# Replacements in an Antibody Fv Designed Against a PIN Domain Protein

The target is a PIN domain-containing protein from Actinomycetota.

Target sequence: MRVMIDTNVLLSSIIFRSSSTVSVIRASTQGPHELLLSTFVIEEARAVVARKWPKRREALEQYLLQLSFETIVTPLTPEPDLFDIRDPNDYPVLYSAIIGAADVFVTGDKDFVDVDVETPTIMTPSEFERFFSH

Starting antibody Fv: VH: QVQLVQSGAELKKPGSSVKVSCKASGYTFTDSFMNWVKQAPGQGLEWIGRIDPLNGETHYNQDFKDKATLTVDKSTNTAYMELSSLRSEDTAVYYCARQYDMALQDWGQGTLVTVSS VL: DIQMTQSPSTLSASVGDRVTITCKASENIFDDLSWYQQKPGKAPKLLIYGADDLETGVPSRFSGSGSGTDFTLTISSLQPDDFATYYCGQDSMYGSTFGQGTKVEVK

The two are predicted to dock like this:
Amino acid sequence: MRVMIDTNVLLSSIIFRSSSTVSVIRASTQGPHELLLSTFVIEEARAVVARKWPKRREALEQYLLQLSFETIVTPLTPEPDLFDIRDPNDYPVLYSAIIGAADVFVTGDKDFVDVDVETPTIMTPSEFERFFSH
Amino acid sequence: QVQLVQSGAELKKPGSSVKVSCKASGYTFTDSFMNWVKQAPGQGLEWIGRIDPLNGETHYNQDFKDKATLTVDKSTNTAYMELSSLRSEDTAVYYCARQYDMALQDWGQGTLVTVSS
Amino acid sequence: DIQMTQSPSTLSASVGDRVTITCKASENIFDDLSWYQQKPGKAPKLLIYGADDLETGVPSRFSGSGSGTDFTLTISSLQPDDFATYYCGQDSMYGSTFGQGTKVEVK
């Protein structure tokens, strides 16, 4: 499976070492699965860490260097009719998941409850861990 | 150089509410979480919650989620905590504390809230 | 929620003594532990962050150690200014908790 994650899943794993998000990343980087990261998520993670957790900047970069993933370039001008979403700030990541042909998008964000897309399957870190992590 | 200046002491009756302010200076207000901490007389520190001033996102201690409401005013660099339905056990000193990285680095002077009939 | 348990609750000591305070977390918190000092009528003051890093301006007689679940604050030679209550605290993405405190008082 091709698995995309949002910024909070990435940061929760790297900085706070949450068990559910660590499990998502571990499972997604082992065959037959593949982790996808959008350029939007990578840049957002850098910006948030520089602002909120500045002492963790080097840790983020070292983690990204060691992490096995495919990069999906987030378009500057996403197609606005691809799906409806309550929070436009979440649009670039879901759009990246669609154009990157992700099978699963892992997020804890409830804004995706109103999104009607067949693929990817949207789930929380806990749901992903329950179904796919072993 | 970071300063957190809290509003003055409050004397309240049971059932009323109180809003404590915390005015921040010496750093970029939206870069750091603002935390609130309770200390009842003779007791230890109890975390109430935190707010991200950038977007208003909050996290609460489960024991305080129906008691405390955290807000910010970015135009005045001020954080607020409102306590509702006051009871005698709400009598305490309340601190605001700025988070830097993984620690509560800077603390306000505290605000005594006294609840008595 | 993560529980933080300090020991002892009260410690009697003399100037010049080595003082050791322990803090135990209910689950692995790695090195995400801070130590705070509080004197009567004053706000807490950060002493140590990241389990063992001294905050700017904190005297070098203070040191922290530990990782995972077991942490220690040490004062190598107690000074008169060090009689206070000490708290450990952990901070996570979703919240913070404190130990119950250790009062260091004059023997």
């Amino acid at each position: 499976m091709r698995v995309m994650i949002d910024t909070n899943v990435l940061l929760s794993s790297i900085i706070f070492r949450s068990s559910s998000t660590v499990s998502v990343i571990r499972a997604s980087t082992q065959g037959p699965h593949e982790l996808l990261l959008s350029t939007f998520v990578i840049e957002e993670a850098r910006a948030v860490v520089a602002r909120k957790w500045p002492k963790r900047r080097e840790a983020l970069e070292q983690y990204l260097l060691q992490l096995s993933f495919e990069t999906i370039v987030t378009p500057l001008t996403p197609e606005p009719d691809l799906f409806d979403i309550r929070d436009p700030n979440d649009y670039p990541v879901l759009y990246s998941a669609i154009i990157g042909a992700a099978d699963v998008f892992v997020t804890g964000d409830k804004d995706f409850v109103d999104v009607d897309v067949e693929t990817p399957t949207i789930m929380t870190p806990s749901e992903f861990e329950r179904f796919f992590s072993h | 150089q970071v300063q957190l200046v809290q509003s003055g002491a409050e004397l309240k009756k049971p059932g009323s509410s109180v809003k404590v302010s915390c005015k921040a200076s010496g750093y970029t207000f939206t870069d750091s979480f603002m935390n609130w901490v309770k200390q009842a007389p003779g007791q230890g520190l109890e975390w109430i919650g935190r707010i991200d001033p950038l977007n208003g996102e909050t996290h609460y201690n489960q024991d305080f989620k129906d008691k405390a409401t955290l807000t910010v005013d970015k135009s005045t660099n001020t954080a607020y905590m409102e306590l509702s339905s006051l009871r005698s056990e709400d009598t305490a000193v309340y601190y605001c504390a700025r988070q830097y990285d993984m620690a509560l680095q800077d603390w306000g002077q505290g605000t005594l809230v006294t609840v008595s009939s | 929620d993560i529980q933080m348990t300090q020991s002892p609750s009260t410690l009697s000591a003399s100037v010049g003594d080595r003082v050791t305070i322990t803090c135990k977390a209910s689950e692995n918190i790695f090195d995400d532990l801070s130590w705070y000092q509080q004197k009567p009528g004053k706000a807490p003051k950060l002493l140590i962050y990241g389990a063992d890093d001294l905050e700017t301006g904190v005297p070098s007689r203070f040191s922290g150690s530990g990782s995972g679940t077991d942490f220690t604050l040490t004062i190598s030679s107690l000074q008169p200014d060090d009689f206070a209550t000490y708290y450990c605290g952990q901070d996570s993405m979703y919240g913070s908790t404190f130990g119950q405190g250790t009062k260091v008082e004059v023997k």

All structures and binding outcomes described here are computed predictions, not measurements.

## Loops facing K52, W53 and R56

The first round makes the replacement H:D52A in CDR-H2 (H: and L: mark the antibody's heavy and light chains, target residues carry no prefix, and each chain is numbered sequentially). The aspartate lies against K52 and forms a salt bridge with it. The H:D52A change seems to hurt predicted binding, so the starting Fv remains the working design. The variant cannot be placed reliably on the target. A likely reason is that alanine offers neither a negative charge to the lysine nor much surface for it to rest on.

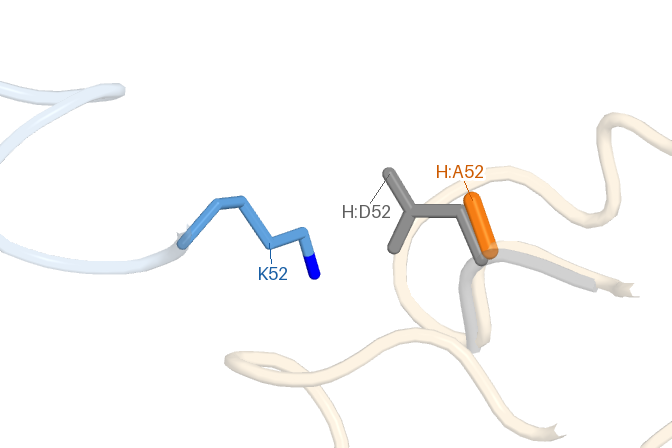
H:D52A beside target K52, with the variant overlaid on the earlier design's pose, the old side chain in gray, the new one in orange and the target residue in blue. These views use one predicted model apiece and draw its polar contacts as dashes; only those that persist from model to model count as bonds in the text.

The second round combines H:Y100H with L:D32Q. The CDR-H3 tyrosine rests against P54 and K55, while the CDR-L1 aspartate forms salt bridges with R17 and R56. The model's output for the pair is impaired binding to the target, and both replacements are dropped. No dependable arrangement of the complex emerges. Glutamine cannot balance the charge of the arginines, and histidine presents a smaller ring than tyrosine, so either could be responsible.

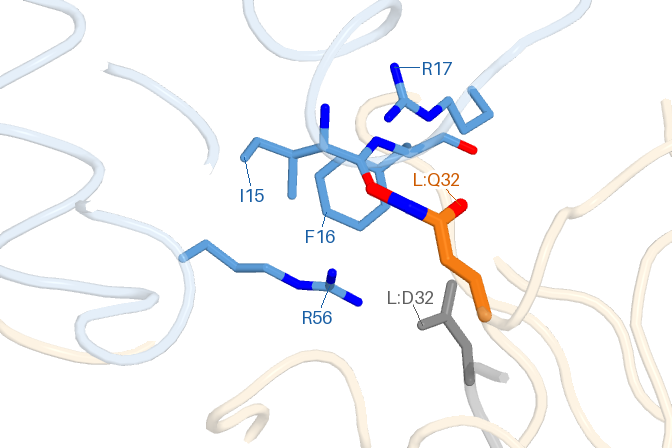
L:D32Q with target residues I15, F16, R17 and R56.

The third round pairs H:M102Y with L:D32N. The CDR-H3 methionine sits against F16 and W53, and the aspartate is again the partner of R17 and R56. All told, this variant is predicted to bind more weakly and is set aside, its contacts uncertain. A rigid ring may fit this aromatic surface less well than flexible methionine. Both variants that neutralize L:D32 fare worse, which suggests that its charge matters, although neither tests that alone.

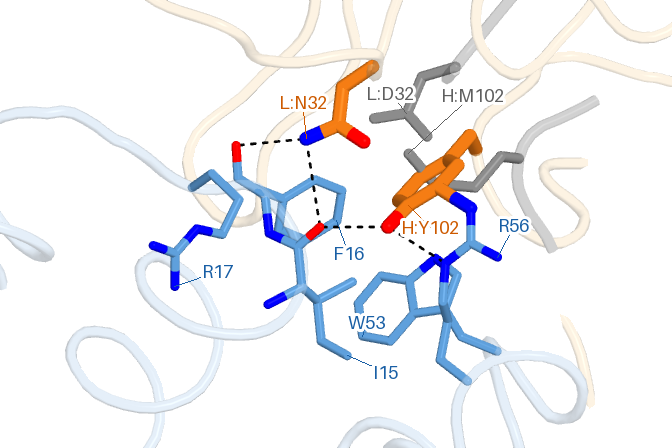
H:M102Y and L:D32N with target residues I15, F16, R17, W53 and R56.

In the fourth round, H:D52N alters the salt-bridge partner of K52, and L:S92R replaces a CDR-L3 serine that only grazes F16. Together they appear to weaken modelled binding, and neither is kept. The prediction settles on no clear binding mode. Asparagine has roughly the shape of aspartate without its charge, so the result agrees with the first round in pointing to the salt bridge. However, a bulky arginine introduced near an already basic surface could also explain it.

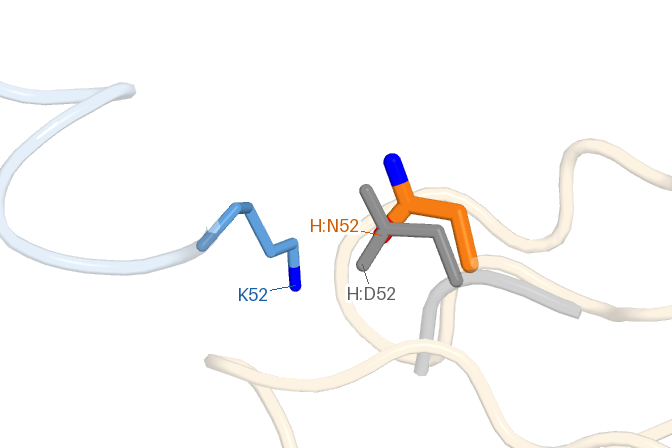
H:D52N near target K52, with the variant superimposed on the earlier design's pose.

The fifth round tests H:S32A in CDR-H1, where the serine makes only marginal contact with K52. The model returns impaired binding, and the serine stays. There is no trustworthy structure for the variant, and so faint an original contact does not explain the loss. The hydroxyl may help to hold the loop in shape.

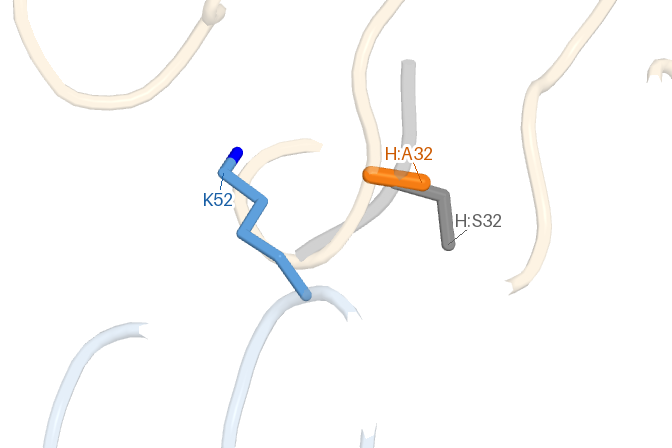
H:S32A and target K52.

The sixth round introduces H:D101N in CDR-H3. This aspartate lies against W53 and K55, hydrogen bonds to the backbone of K55 and forms a salt bridge with R56. Overall, the variant is expected to bind the target more weakly, and the working design is unchanged. Its placement on the target is uncertain. Because asparagine is similar in size and can still form hydrogen bonds, the missing charge opposite R56 is the most plausible cause.

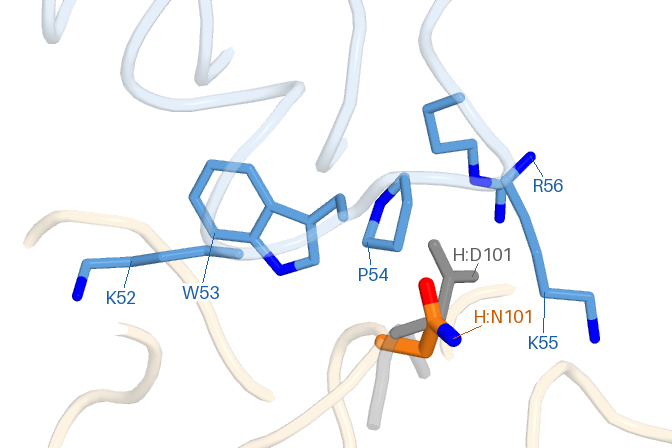
H:D101N with target residues K52, W53, P54, K55 and R56.

The seventh round makes H:T30N in CDR-H1, at a position whose backbone hydrogen bonds to K52. The change seems to help predicted binding, and the variant becomes the working design. Asparagine makes the same backbone bond, so the contacts do not account for the gain. An effect on the loop's preferred conformation is one possibility.

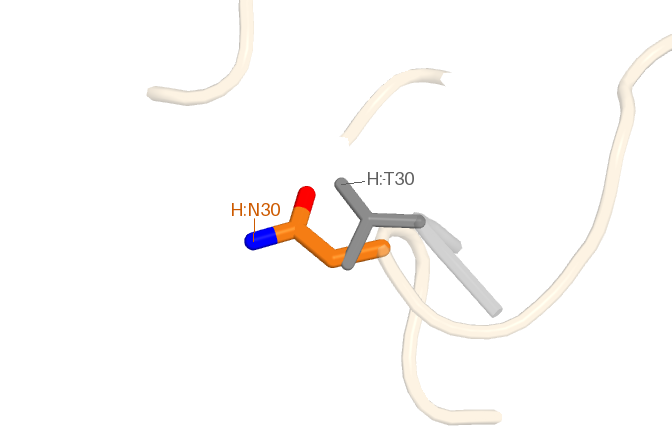
H:T30N, with no target residue near enough to be drawn.

The eighth round tests H:R50W in CDR-H2, where the arginine just brushes W53. The computed result is severely impaired binding, and the arginine is retained. The variant has no reliable modelled position on the target. The broad, rigid indole may crowd W53 or the neighboring antibody loops, or the arginine may have a structural role that its slight contact with the target does not reveal.

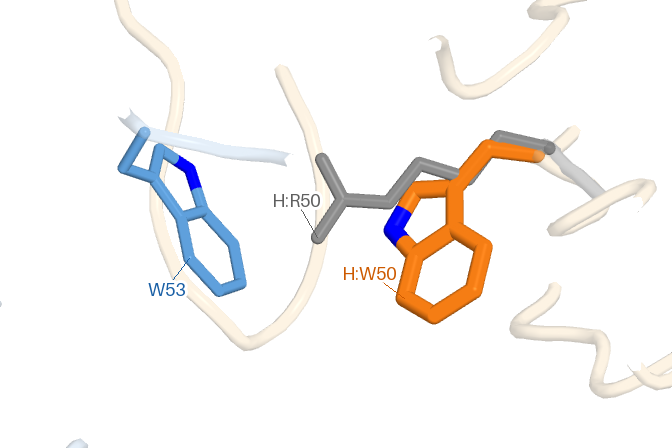
H:R50W beside target W53, with the variant overlaid on the earlier design's pose.

## The light chain beside F16 and R17

The ninth round combines L:F30H in CDR-L1 with L:D91E in CDR-L3. The phenylalanine leans on R17, and the aspartate lightly touches F16 and W53. All told, the variant is predicted to bind more strongly, and both replacements join the working design. L:H30 still lies against R17 and adds a hydrogen bond to its backbone, while L:E91 keeps only a faint contact with F16. Histidine's combination of a flat ring and polar nitrogens offers a reasonable explanation, but the contributions of the two replacements cannot be separated.

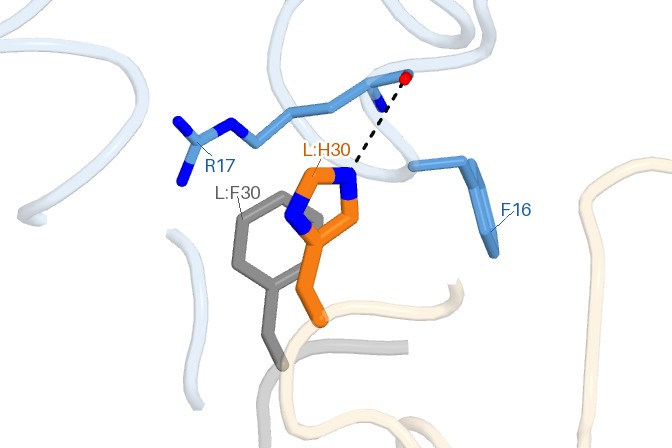
L:F30H with target residues F16 and R17.

## The heavy chain near R51, N8 and W53

The tenth round makes H:L54Y in CDR-H2, where the leucine scarcely reaches R51. The change appears to improve modelled binding and is carried forward. The tyrosine now rests against R51, probably because an aromatic ring gives the long arginine side chain a broader surface to lie on. Contacts also shift elsewhere: H:E57 gains a hydrogen bond to N8, H:D101 a salt bridge with K55, and H:M102 a contact with I15. Meanwhile, the backbones of H:D31 and H:D101 lose their hydrogen bonds to K52, and H:Y100 no longer rests on P54. Some of the benefit may therefore come from this wider adjustment.

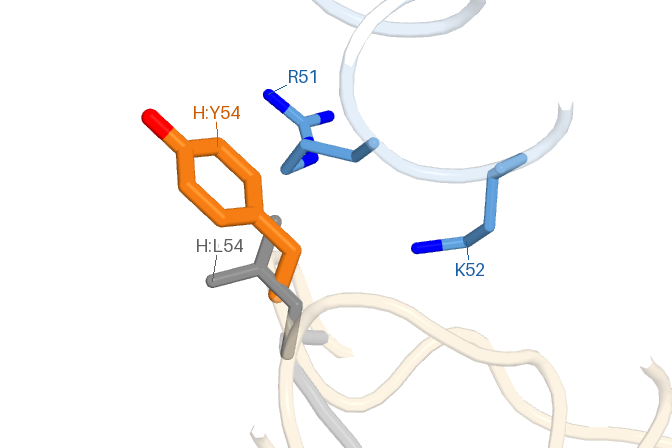
H:L54Y with target residues R51 and K52.

The eleventh round reverses a charge in CDR-H2 with H:E57R, replacing the glutamate that now hydrogen bonds to N8. The model's output is impaired binding, so the working design stays as it is. The arginine only skims N89 and D90, and the salt bridge between H:D101 and K55 disappears. The variant seems to surrender defined polar interactions without gaining a firm one in return.

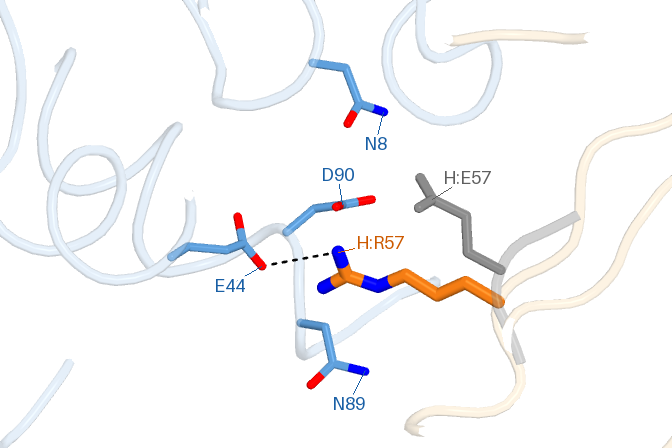
H:E57R with target residues N8, E44, N89 and D90.

The twelfth round applies H:E57R together with H:H59Y. In the working design, the glutamate bonds to N8 and the nearby histidine makes only glancing contact with it. Taken together, the replacements are predicted to strengthen binding, and both are adopted. H:R57 now forms salt bridges with D90 and D109, and H:Y59 supplies the hydrogen bond to N8. Comparison with the previous round shows that the tyrosine makes the difference when arginine is present, perhaps by holding N8 so that the arginine can settle against the acidic residues. How H:H59Y would fare alone is untested.

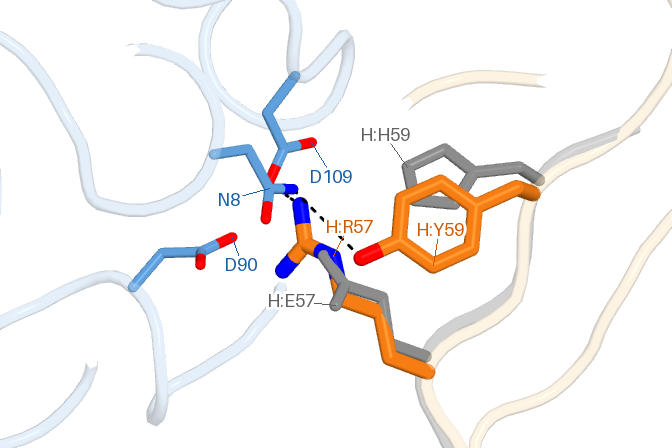
H:E57R and H:H59Y with target residues N8, D90 and D109.

The thirteenth round, H:Y54F, removes the hydroxyl from the ring that lies against R51. The change seems to do little or nothing to predicted binding, and the working design keeps tyrosine. Phenylalanine rests against R51 as well, which suggests that the advantage over leucine comes from the aromatic ring and that the hydroxyl is dispensable.

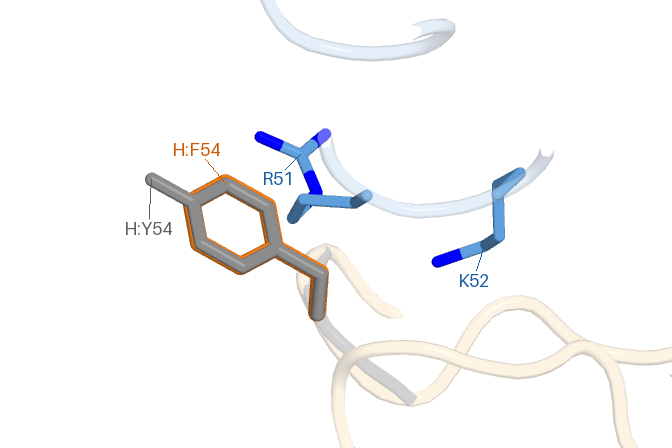
H:Y54F with target residues R51 and K52.

The fourteenth round tests H:F33L in CDR-H1, where the phenylalanine sits against K52 and W53. The model reports greatly impaired binding, and the replacement is discarded. No well-defined complex is predicted. Leucine is also hydrophobic, but it is smaller and branched, and probably cannot reproduce the fit of a flat ring against the tryptophan and the aliphatic part of the lysine.

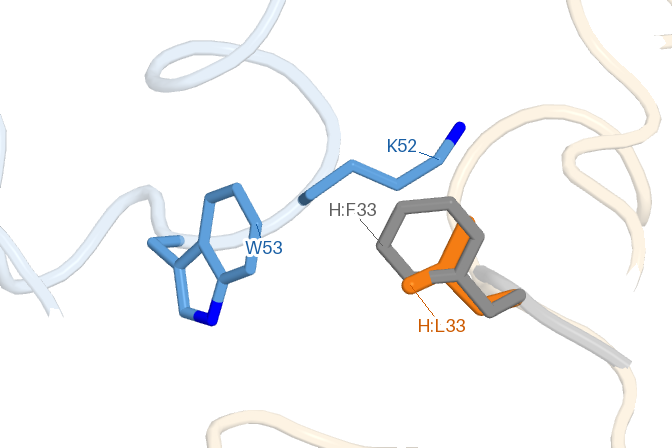
H:F33L with target residues K52 and W53, the variant superimposed on the earlier design's pose.

## The interface as a whole

The best design overall is the one reached in the twelfth round. It carries H:T30N, H:L54Y, H:E57R, H:H59Y, L:F30H and L:D91E. Its predicted binding is far better than that of the starting Fv, and its interface is modelled with confidence.

Final design: VH: QVQLVQSGAELKKPGSSVKVSCKASGYTFNDSFMNWVKQAPGQGLEWIGRIDPYNGRTYYNQDFKDKATLTVDKSTNTAYMELSSLRSEDTAVYYCARQYDMALQDWGQGTLVTVSS VL: DIQMTQSPSTLSASVGDRVTITCKASENIHDDLSWYQQKPGKAPKLLIYGADDLETGVPSRFSGSGSGTDFTLTISSLQPDDFATYYCGQESMYGSTFGQGTKVEVK

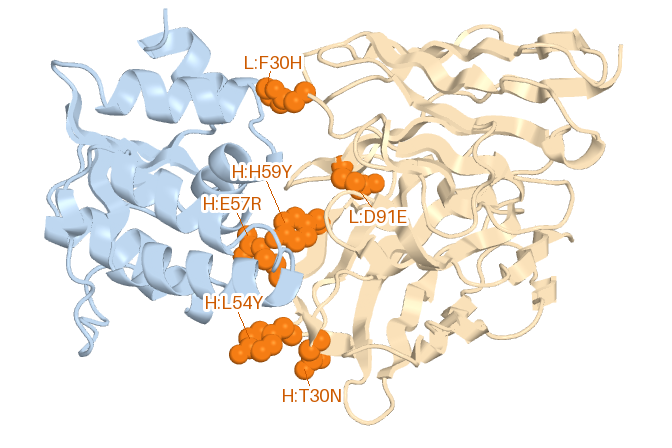
The whole final complex, with the target in pale blue, the binder in pale orange and the side chains that differ from the start as orange spheres.

The predictions favor a binder that meets the target's basic residues with acidic side chains. In the final design, H:D52 pairs with K52, H:D101 with K55 and R56, and L:D31 and L:D32 with R17. They also favor close nonpolar packing beside these charges. The ring of H:F33 lies against K52 and W53, H:M102 against I15, F16 and R56, and the untested L:M93 against N8, L11, S12, F16 and W53.

Around this region, the preferred residues are an aromatic ring at H:54 for R51, and arginine at H:57 for D90 and D109 when tyrosine at H:59 bonds to N8. Asparagine is favored at H:30 for reasons the contacts leave open, and histidine at L:30, bonded to the R17 backbone, is favored in combination with glutamate at L:91.

The predictions argue against neutralizing H:D52 or H:D101, removing the hydroxyl of H:S32, and introducing H:R57 alone. Neutralizing L:D32 also looks unfavorable, as do H:Y100H, H:M102Y and L:S92R, although these are seen only in combinations. Above all, they favor keeping phenylalanine over leucine at H:33 and avoiding tryptophan at H:50.